# Substitutions in an antibody Fv against ThiS

The target is ThiS from Pseudomonadota, a small sulfur carrier protein in thiamine biosynthesis. The site is built mainly from helices and their neighboring loops, and it mixes hydrophobic and charged side chains.

Target sequence: MPRIAFTTHLEALGPVDPTPYAARTVDELLKAVAADYPRITAYVLDDQRRVRKHIAIFVDDVMQPRETALATLLDDDSEVYVMQALSGG

Starting Fv: VH: QVQLVQSGAEVKKPGASVKVSCKGSGYTFSLFFMHWVRQAPGQRLEWIGEILPAIGQPYYNQKFKGRVTLTVDISASTAYMELSSLRSEDTAVYYCARGGPNPDNPTTPAVWGQGTLVTVSS VL: DVVMTQSPLSLPVTPGEPASISCRSSQSLETRNGRNYLNWYLQKPGQSPQLLIYGASNRASGVPDRFSGSGSGTDFTLKISRVEAEDVGVYYCMQSFDYPDTFGQGTKVEIK

Predicted starting complex, target first:
Amino acid sequence: MPRIAFTTHLEALGPVDPTPYAARTVDELLKAVAADYPRITAYVLDDQRRVRKHIAIFVDDVMQPRETALATLLDDDSEVYVMQALSGG
Amino acid sequence: QVQLVQSGAEVKKPGASVKVSCKGSGYTFSLFFMHWVRQAPGQRLEWIGEILPAIGQPYYNQKFKGRVTLTVDISASTAYMELSSLRSEDTAVYYCARGGPNPDNPTTPAVWGQGTLVTVSS
Amino acid sequence: DVVMTQSPLSLPVTPGEPASISCRSSQSLETRNGRNYLNWYLQKPGQSPQLLIYGASNRASGVPDRFSGSGSGTDFTLKISRVEAEDVGVYYCMQSFDYPDTFGQGTKVEIK
């Protein structure tokens, strides 16, 4: 299963320790995390389901473009990291 | 000893604005949701909105349709709620409440301020 | 908006006896992993609300074990096994499943 971790600054939105969830895309992964962290969708995604400009999502250390991040494919070794984007704080 | 201390009571005329402050202590202010909830005399609790201070992003109850603004000042460990175009129906006690830190429900309003009475009268 | 409906709205009790409060939601509050985003609060006279129960059945820190919560989906219950004089006030259920967060009407518990 892919694993997801949030920076400590965002611990209210998702797990800080790498946590496995069954998912084949970033979109499915966020939906699975939402069962444990109900605010994640509202604070990570905008109304058009794009990653918000203040949020960065990394898959295996590669930052995902905000427009296409949800469609990114994941395998059982994928490591997903979510943090505040550095450009605005 | 987590504490939320709110600003004092306010008396306002219809059409004015009010800004209520909520100073948090005893915890890392930026890491926890701050909720705002009000209670009109004799009425149920009503959720106004929330803000996550780490990113400065609010989420509002649409009932308040652009009349409410939630902000934070992290360096002062203080959250603010501003309500504009006040009406007599806005007379209520306004509460701030910090979410978490329960791992099963990290957003649940858990620690509440003492409340701020806002009275709107002509 | 998710509508939260409490019953009864007024509950006169005798100290030492049990009390039970019902809360029903207009939609399920249960996630696919079995969590229920339903909370219970007590507001004592002249005080701020105080969290009693979160996640339908988990007591908040410092809450006496005479308080218990149960239920899932749309139907939830708060029980007080032996009511004490300090338990008087208004009890609210609250959902945090879907925006906006909403509260029930409140159940006023008072000594008869």

All structures and outcomes here are computed rather than measured, so real binding may differ.

Numbering runs sequentially along each chain and follows no antibody scheme. Binder residues carry the label VH or VL, and all others belong to the target. At the start, VH covers target H9, A12, L13, Y43 and Q84, VL lies along A35, D36 and P38, and both chains meet at R39.

1. Predicted affinity following VH P106K/VL S96T turns out higher, and both substitutions are carried forward. In CDR-H3, the proline rested against target Y37, whereas the lysine forms a salt bridge with E11 and lies against A12. In CDR-L3, the serine only grazed target P38 and R39, while the threonine hydrogen bonds to R39 through its backbone. VH P103 takes over the contact with target Y37. The new charge pair is a plausible source of the gain, but this round cannot separate the two changes.

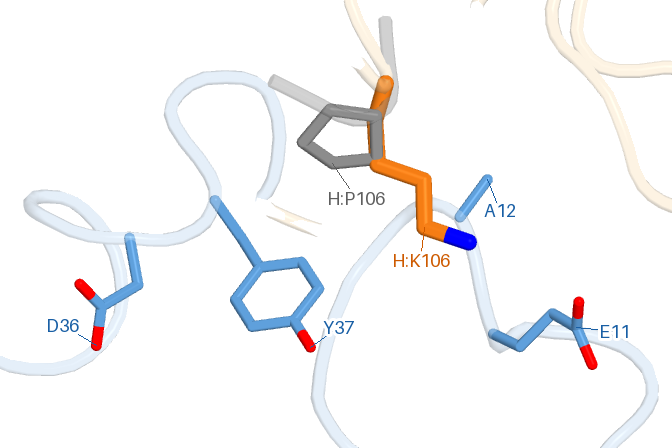
VH P106K beside target E11, A12, D36 and Y37, with the old side chain in gray, the new one in orange and the target residues in blue. The close-ups each come from a single predicted structure, whose polar contacts are dashed; a bond that most other predictions lack is treated as absent in the text.

2. When VH I51V/VH K106Y is introduced into the best design so far, modelled binding is weakened, and the pair is dropped. Either residue at VH 51, in CDR-H2, only brushes target Y43. The tyrosine still reaches target E11 and A12, but offers a neutral hydrogen bond in place of the salt bridge. That suggests E11 prefers a positive partner, although the valine may share the blame.

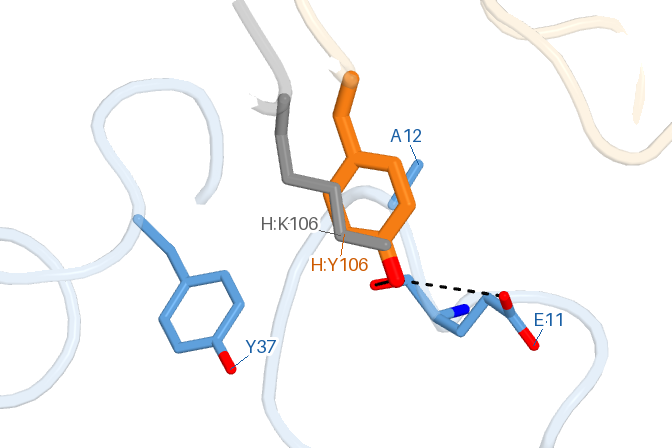
VH K106Y with target E11, A12 and Y37.

3. When you put VL R35N into the binder, predicted affinity roughly holds, and the design keeps its arginine. This CDR-L1 residue trades a salt bridge with target D36 for hydrogen bonds to D36 and the backbone of A35. A shorter, neutral polar group can apparently stand in for the charge here.

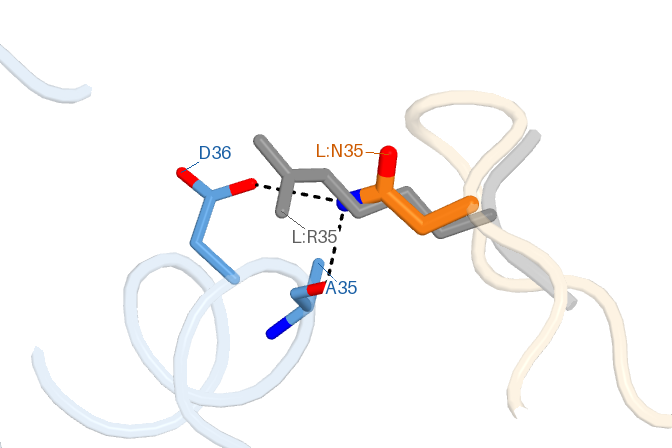
VL R35N with target A35 and D36.

4. Computed affinity following VH P58I/VL T31Y turns out far lower, so neither is kept. In CDR-L1, the tyrosine spreads over target A34, A35 and P38, where threonine met only A35. In CDR-H2, the isoleucine loses proline's glancing contact with target Y43. These contacts do not explain so large a drop. The proline may help shape its loop, or the aromatic ring may be too bulky.

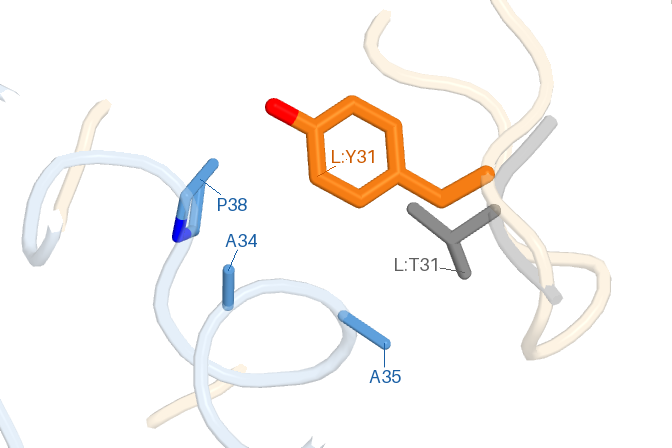
VL T31Y with target A34, A35 and P38.

5. When VH T107F enters the best design so far, predicted binding is greatly weakened, and threonine stays. This small CDR-H3 residue sits against target P38 and R39, in the middle of the site. The phenylalanine variant cannot be placed reliably, so its contacts are unknown, but a lack of room for the ring is a reasonable guess.

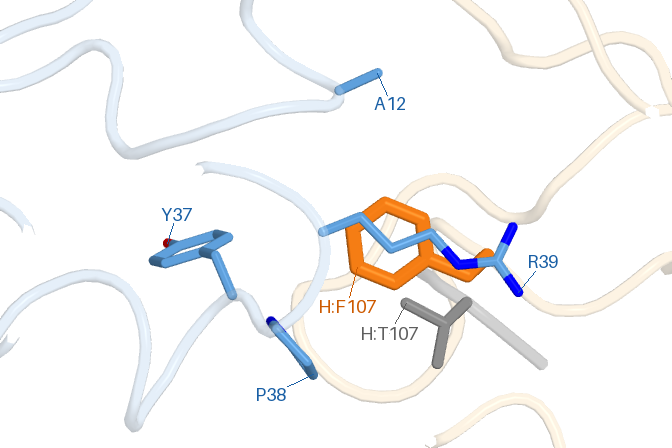
VH T107F with target A12, Y37, P38 and R39.

6. Put VL T31D into the binder and expected affinity falls, so it is set aside. Threonine lay against target A35, while aspartate brings a negative charge close to D36. VL R35 also loses its salt bridge to that residue, and VL Y37 its hydrogen bond to the backbone of target A35. Repulsion between the two carboxylates probably unsettles the loop.

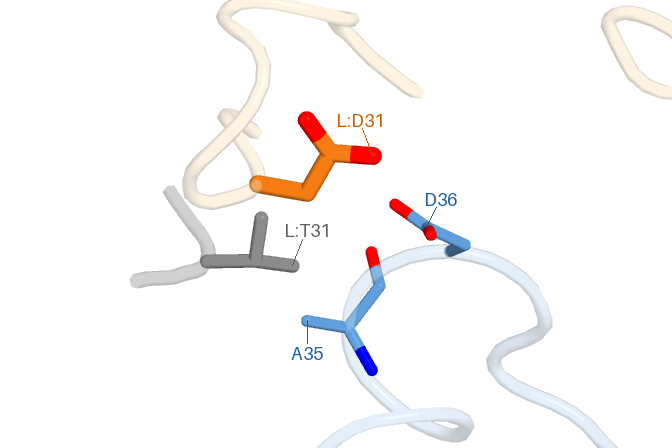
VL T31D with target A35 and D36.

7. Predicted affinity following VH L52I turns out far lower, and leucine is retained. From CDR-H2, leucine touches target A12, L13 and Y43, but isoleucine reaches only Y43. VH F33 also loses contact with target L13. The two isomers are similarly hydrophobic, so shape is the likely cause: isoleucine branches closer to the backbone and seems to fill this patch less well.

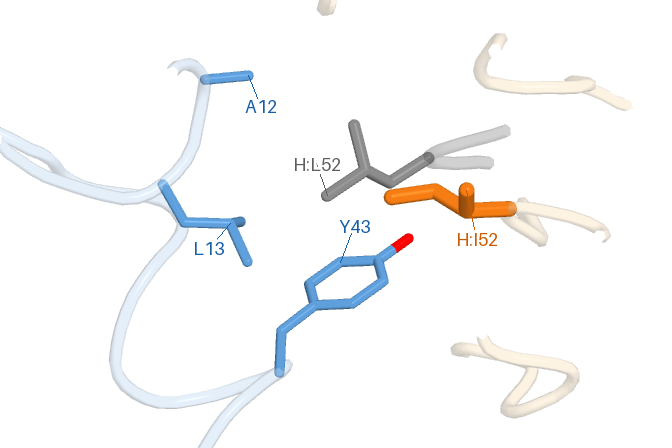
VH L52I with target A12, L13 and Y43.

8. When VH I55L is introduced, modelled binding is improved, giving a new best design so far. The isoleucine in CDR-H2 contacted target H54 and Q84. Leucine keeps both and adds target L10 and I55. Branching farther from the backbone appears to bring its methyl groups within reach of these hydrophobic residues.

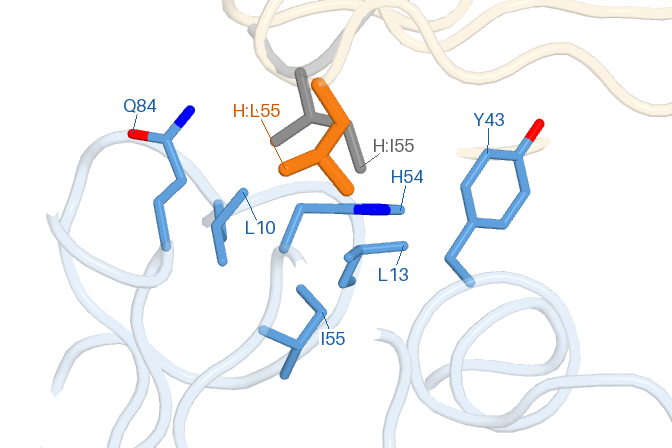
VH I55L with target L10, L13, Y43, H54, I55 and Q84.

9. When you put VL T31M into the binder, predicted affinity falls, and threonine stays. In the current design, threonine both touches target A35 and hydrogen bonds to its backbone. Methionine keeps only the nonpolar contact, and VL Y37 loses a hydrogen bond to the backbone of target D36. Although VL N33 gains a bond to target A35, the long, flexible side chain seems a poorer fit overall.

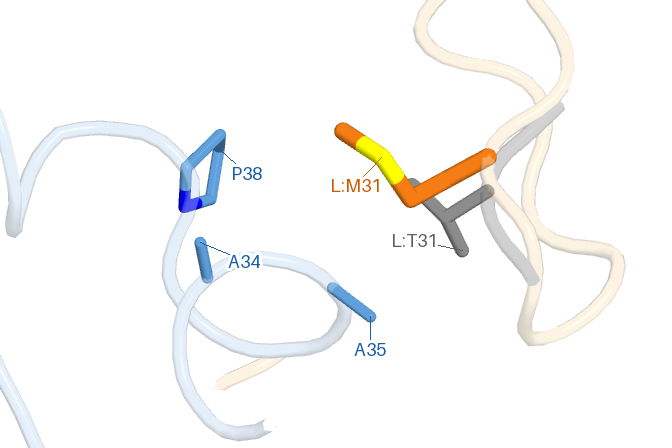
VL T31M with target A34, A35 and P38.

10. Computed affinity following VL R32Y/VL R35G turns out lower, and both arginines remain. VL R32 only skimmed target K31, A32 and A35, whereas VL R35 held D36 through a salt bridge and a hydrogen bond to its backbone. Neither replacement makes a lasting contact. Unlike asparagine in round 3, glycine has no side chain to offer target D36, which may explain the loss, though the tyrosine could contribute.

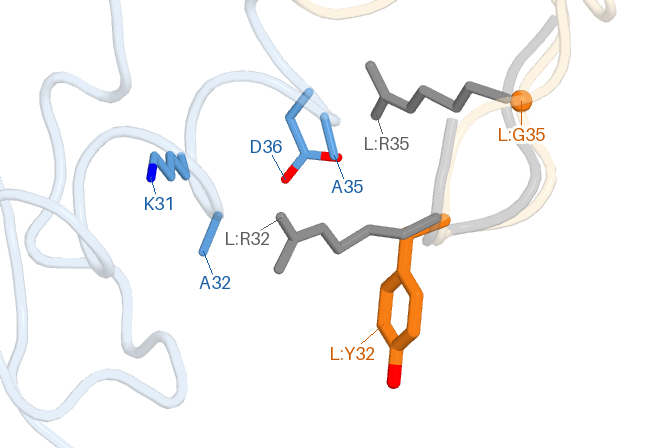
VL R32Y/VL R35G with target K31, A32, A35 and D36.

11. When VH A54Y/VL Y99D is introduced into the best design so far, predicted binding is greatly weakened, and the pair is discarded. The alanine in CDR-H2 sat lightly by target H9, L10 and Q84. VL Y99, in CDR-L3, hydrogen bonded to target R39 and lay against R39 and A42. The variant yields no trustworthy structure of the complex. Removing a ring beside target R39 could be responsible, as could adding one near H9.

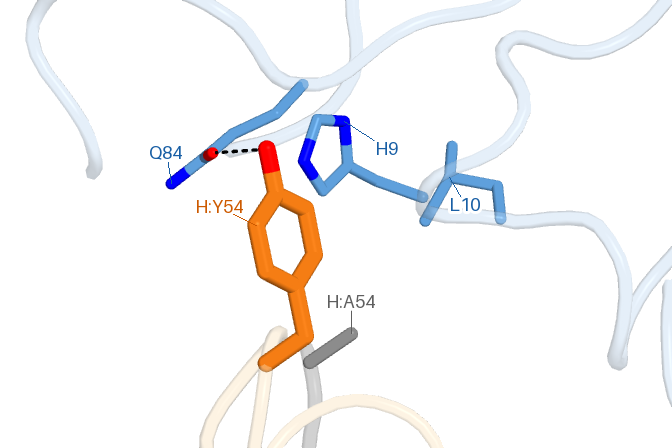
VH A54Y with target H9, L10 and Q84.

12. Put VH Y59G/VL Y37L into the binder and expected affinity falls, leaving the design unchanged. Glycine in CDR-H2 gives up the ring's contact with target A42, though its backbone hydrogen bonds to Y43. Leucine in CDR-L1 still meets target P38 but loses tyrosine's hydrogen bonds to the backbone of A35 and D36. From this round alone, either loss could be the cause.

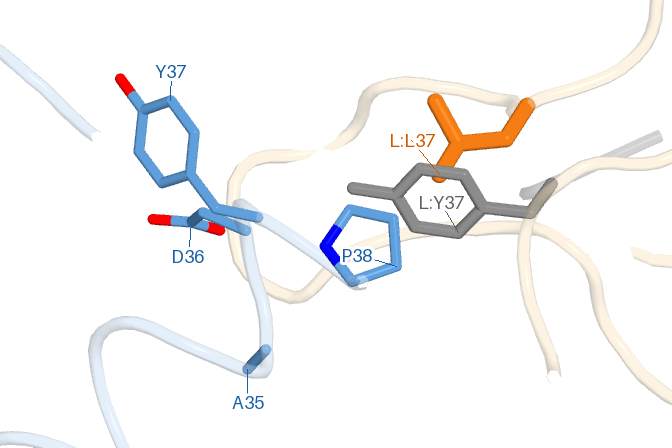
VL Y37L with target A35, D36, Y37 and P38.

13. Predicted affinity following VH P103E/VL Y37L turns out higher, and both are carried forward. Glutamate in CDR-H3 only grazes target Y37, which proline rested against. Leucine again keeps target P38 and gives up the hydrogen bonds, while VL R32 gains a backbone-to-backbone bond with target A35. The direct contacts do not explain the gain, though CDR-L1 may settle more favorably. Since this round and round 12 share the leucine, the earlier loss more likely came from VH Y59G.

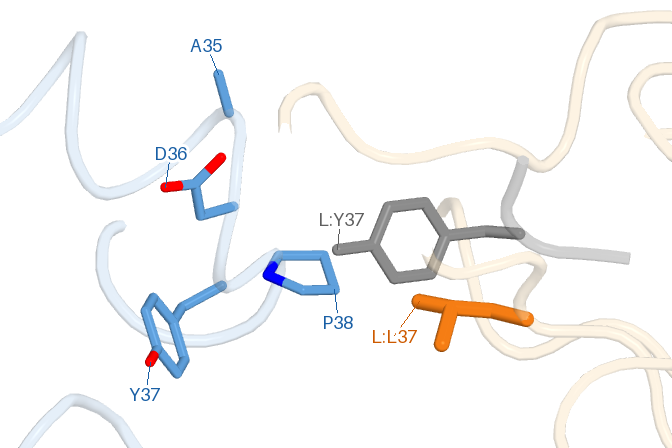
VL Y37L among target A35, D36, Y37 and P38.

14. When VH F33A/VH L52N is introduced, modelled binding is greatly weakened, and neither is kept. The phenylalanine in CDR-H1 spanned target A12, L13, R39 and Y43, with the leucine also covering L13 and Y43. No dependable placement emerges for the variant. Shrinking one side chain and making the other polar probably strips away the hydrophobic center of the interface.

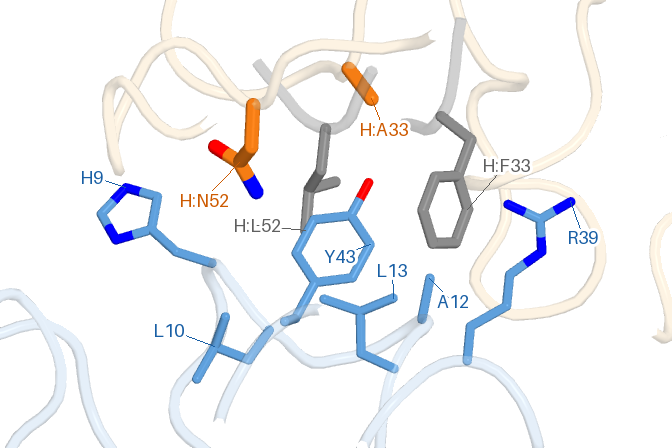
VH F33A/VH L52N with target H9, L10, A12, L13, R39 and Y43.

15. When you put VH A54Q/VL T31L into the binder, predicted affinity roughly holds, and the pair is not adopted. Glutamine keeps alanine's backbone hydrogen bond to target Q84, bonds to it through the side chain too, and touches H9 and L10. Leucine contacts target P38 where threonine met D36. The added contacts bring no clear benefit, perhaps because the two substitutions offset each other.

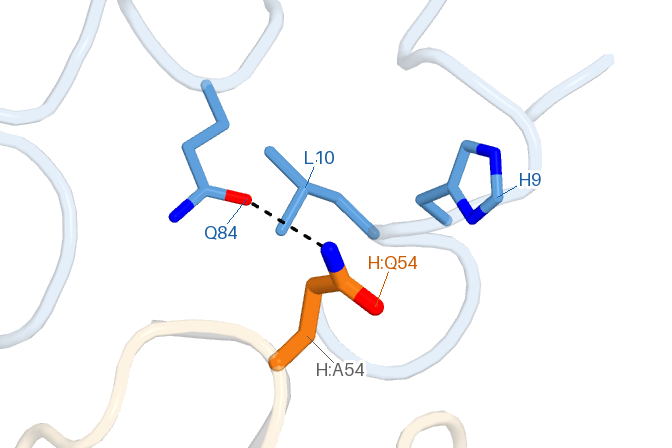
VH A54Q with target H9, L10 and Q84.

The best design overall comes from round 13 and carries VH I55L/VH P103E/VH P106K/VL Y37L/VL S96T. Its interface is modelled with confidence, and it is predicted to bind far better than the start.

Final Fv: VH: QVQLVQSGAEVKKPGASVKVSCKGSGYTFSLFFMHWVRQAPGQRLEWIGEILPALGQPYYNQKFKGRVTLTVDISASTAYMELSSLRSEDTAVYYCARGGPNEDNKTTPAVWGQGTLVTVSS VL: DVVMTQSPLSLPVTPGEPASISCRSSQSLETRNGRNLLNWYLQKPGQSPQLLIYGASNRASGVPDRFSGSGSGTDFTLKISRVEAEDVGVYYCMQTFDYPDTFGQGTKVEIK

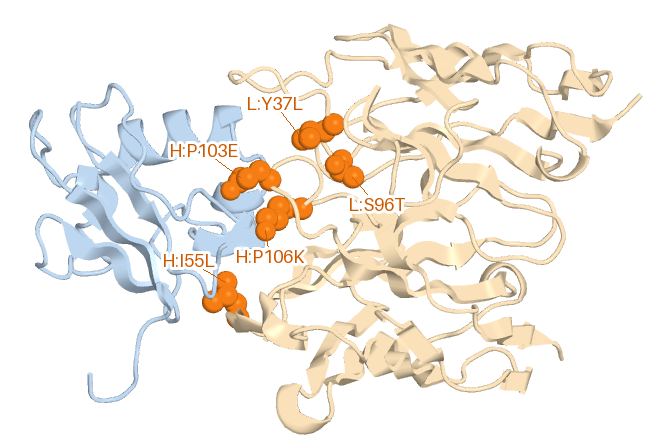
The final complex, with the target in pale blue, the binder in pale orange and the side chains that differ from the start as orange spheres.

Against ThiS, the predictions favor a closely fitted hydrophobic center: phenylalanine at VH 33 and leucine at VH 52 over target L13 and Y43, and leucine at VH 55 reaching target L10 and I55. Around it they favor complementary charges. VH K106 pairs with target E11, while VH E50 and VL D101, neither varied here, pair with target R39. Aromatic rings at VH 59 and VL 99 appear worth keeping against target A42, as does a small residue at VH 107. Along target A35 and D36, the models favor hydrogen bond donors or positive side chains in CDR-L1, with nothing tried improving on threonine at VL 31.

The predictions argue against isoleucine at VH 52, a bulky ring at VH 107, aspartate or methionine at VL 31, and small or polar replacements in the hydrophobic center.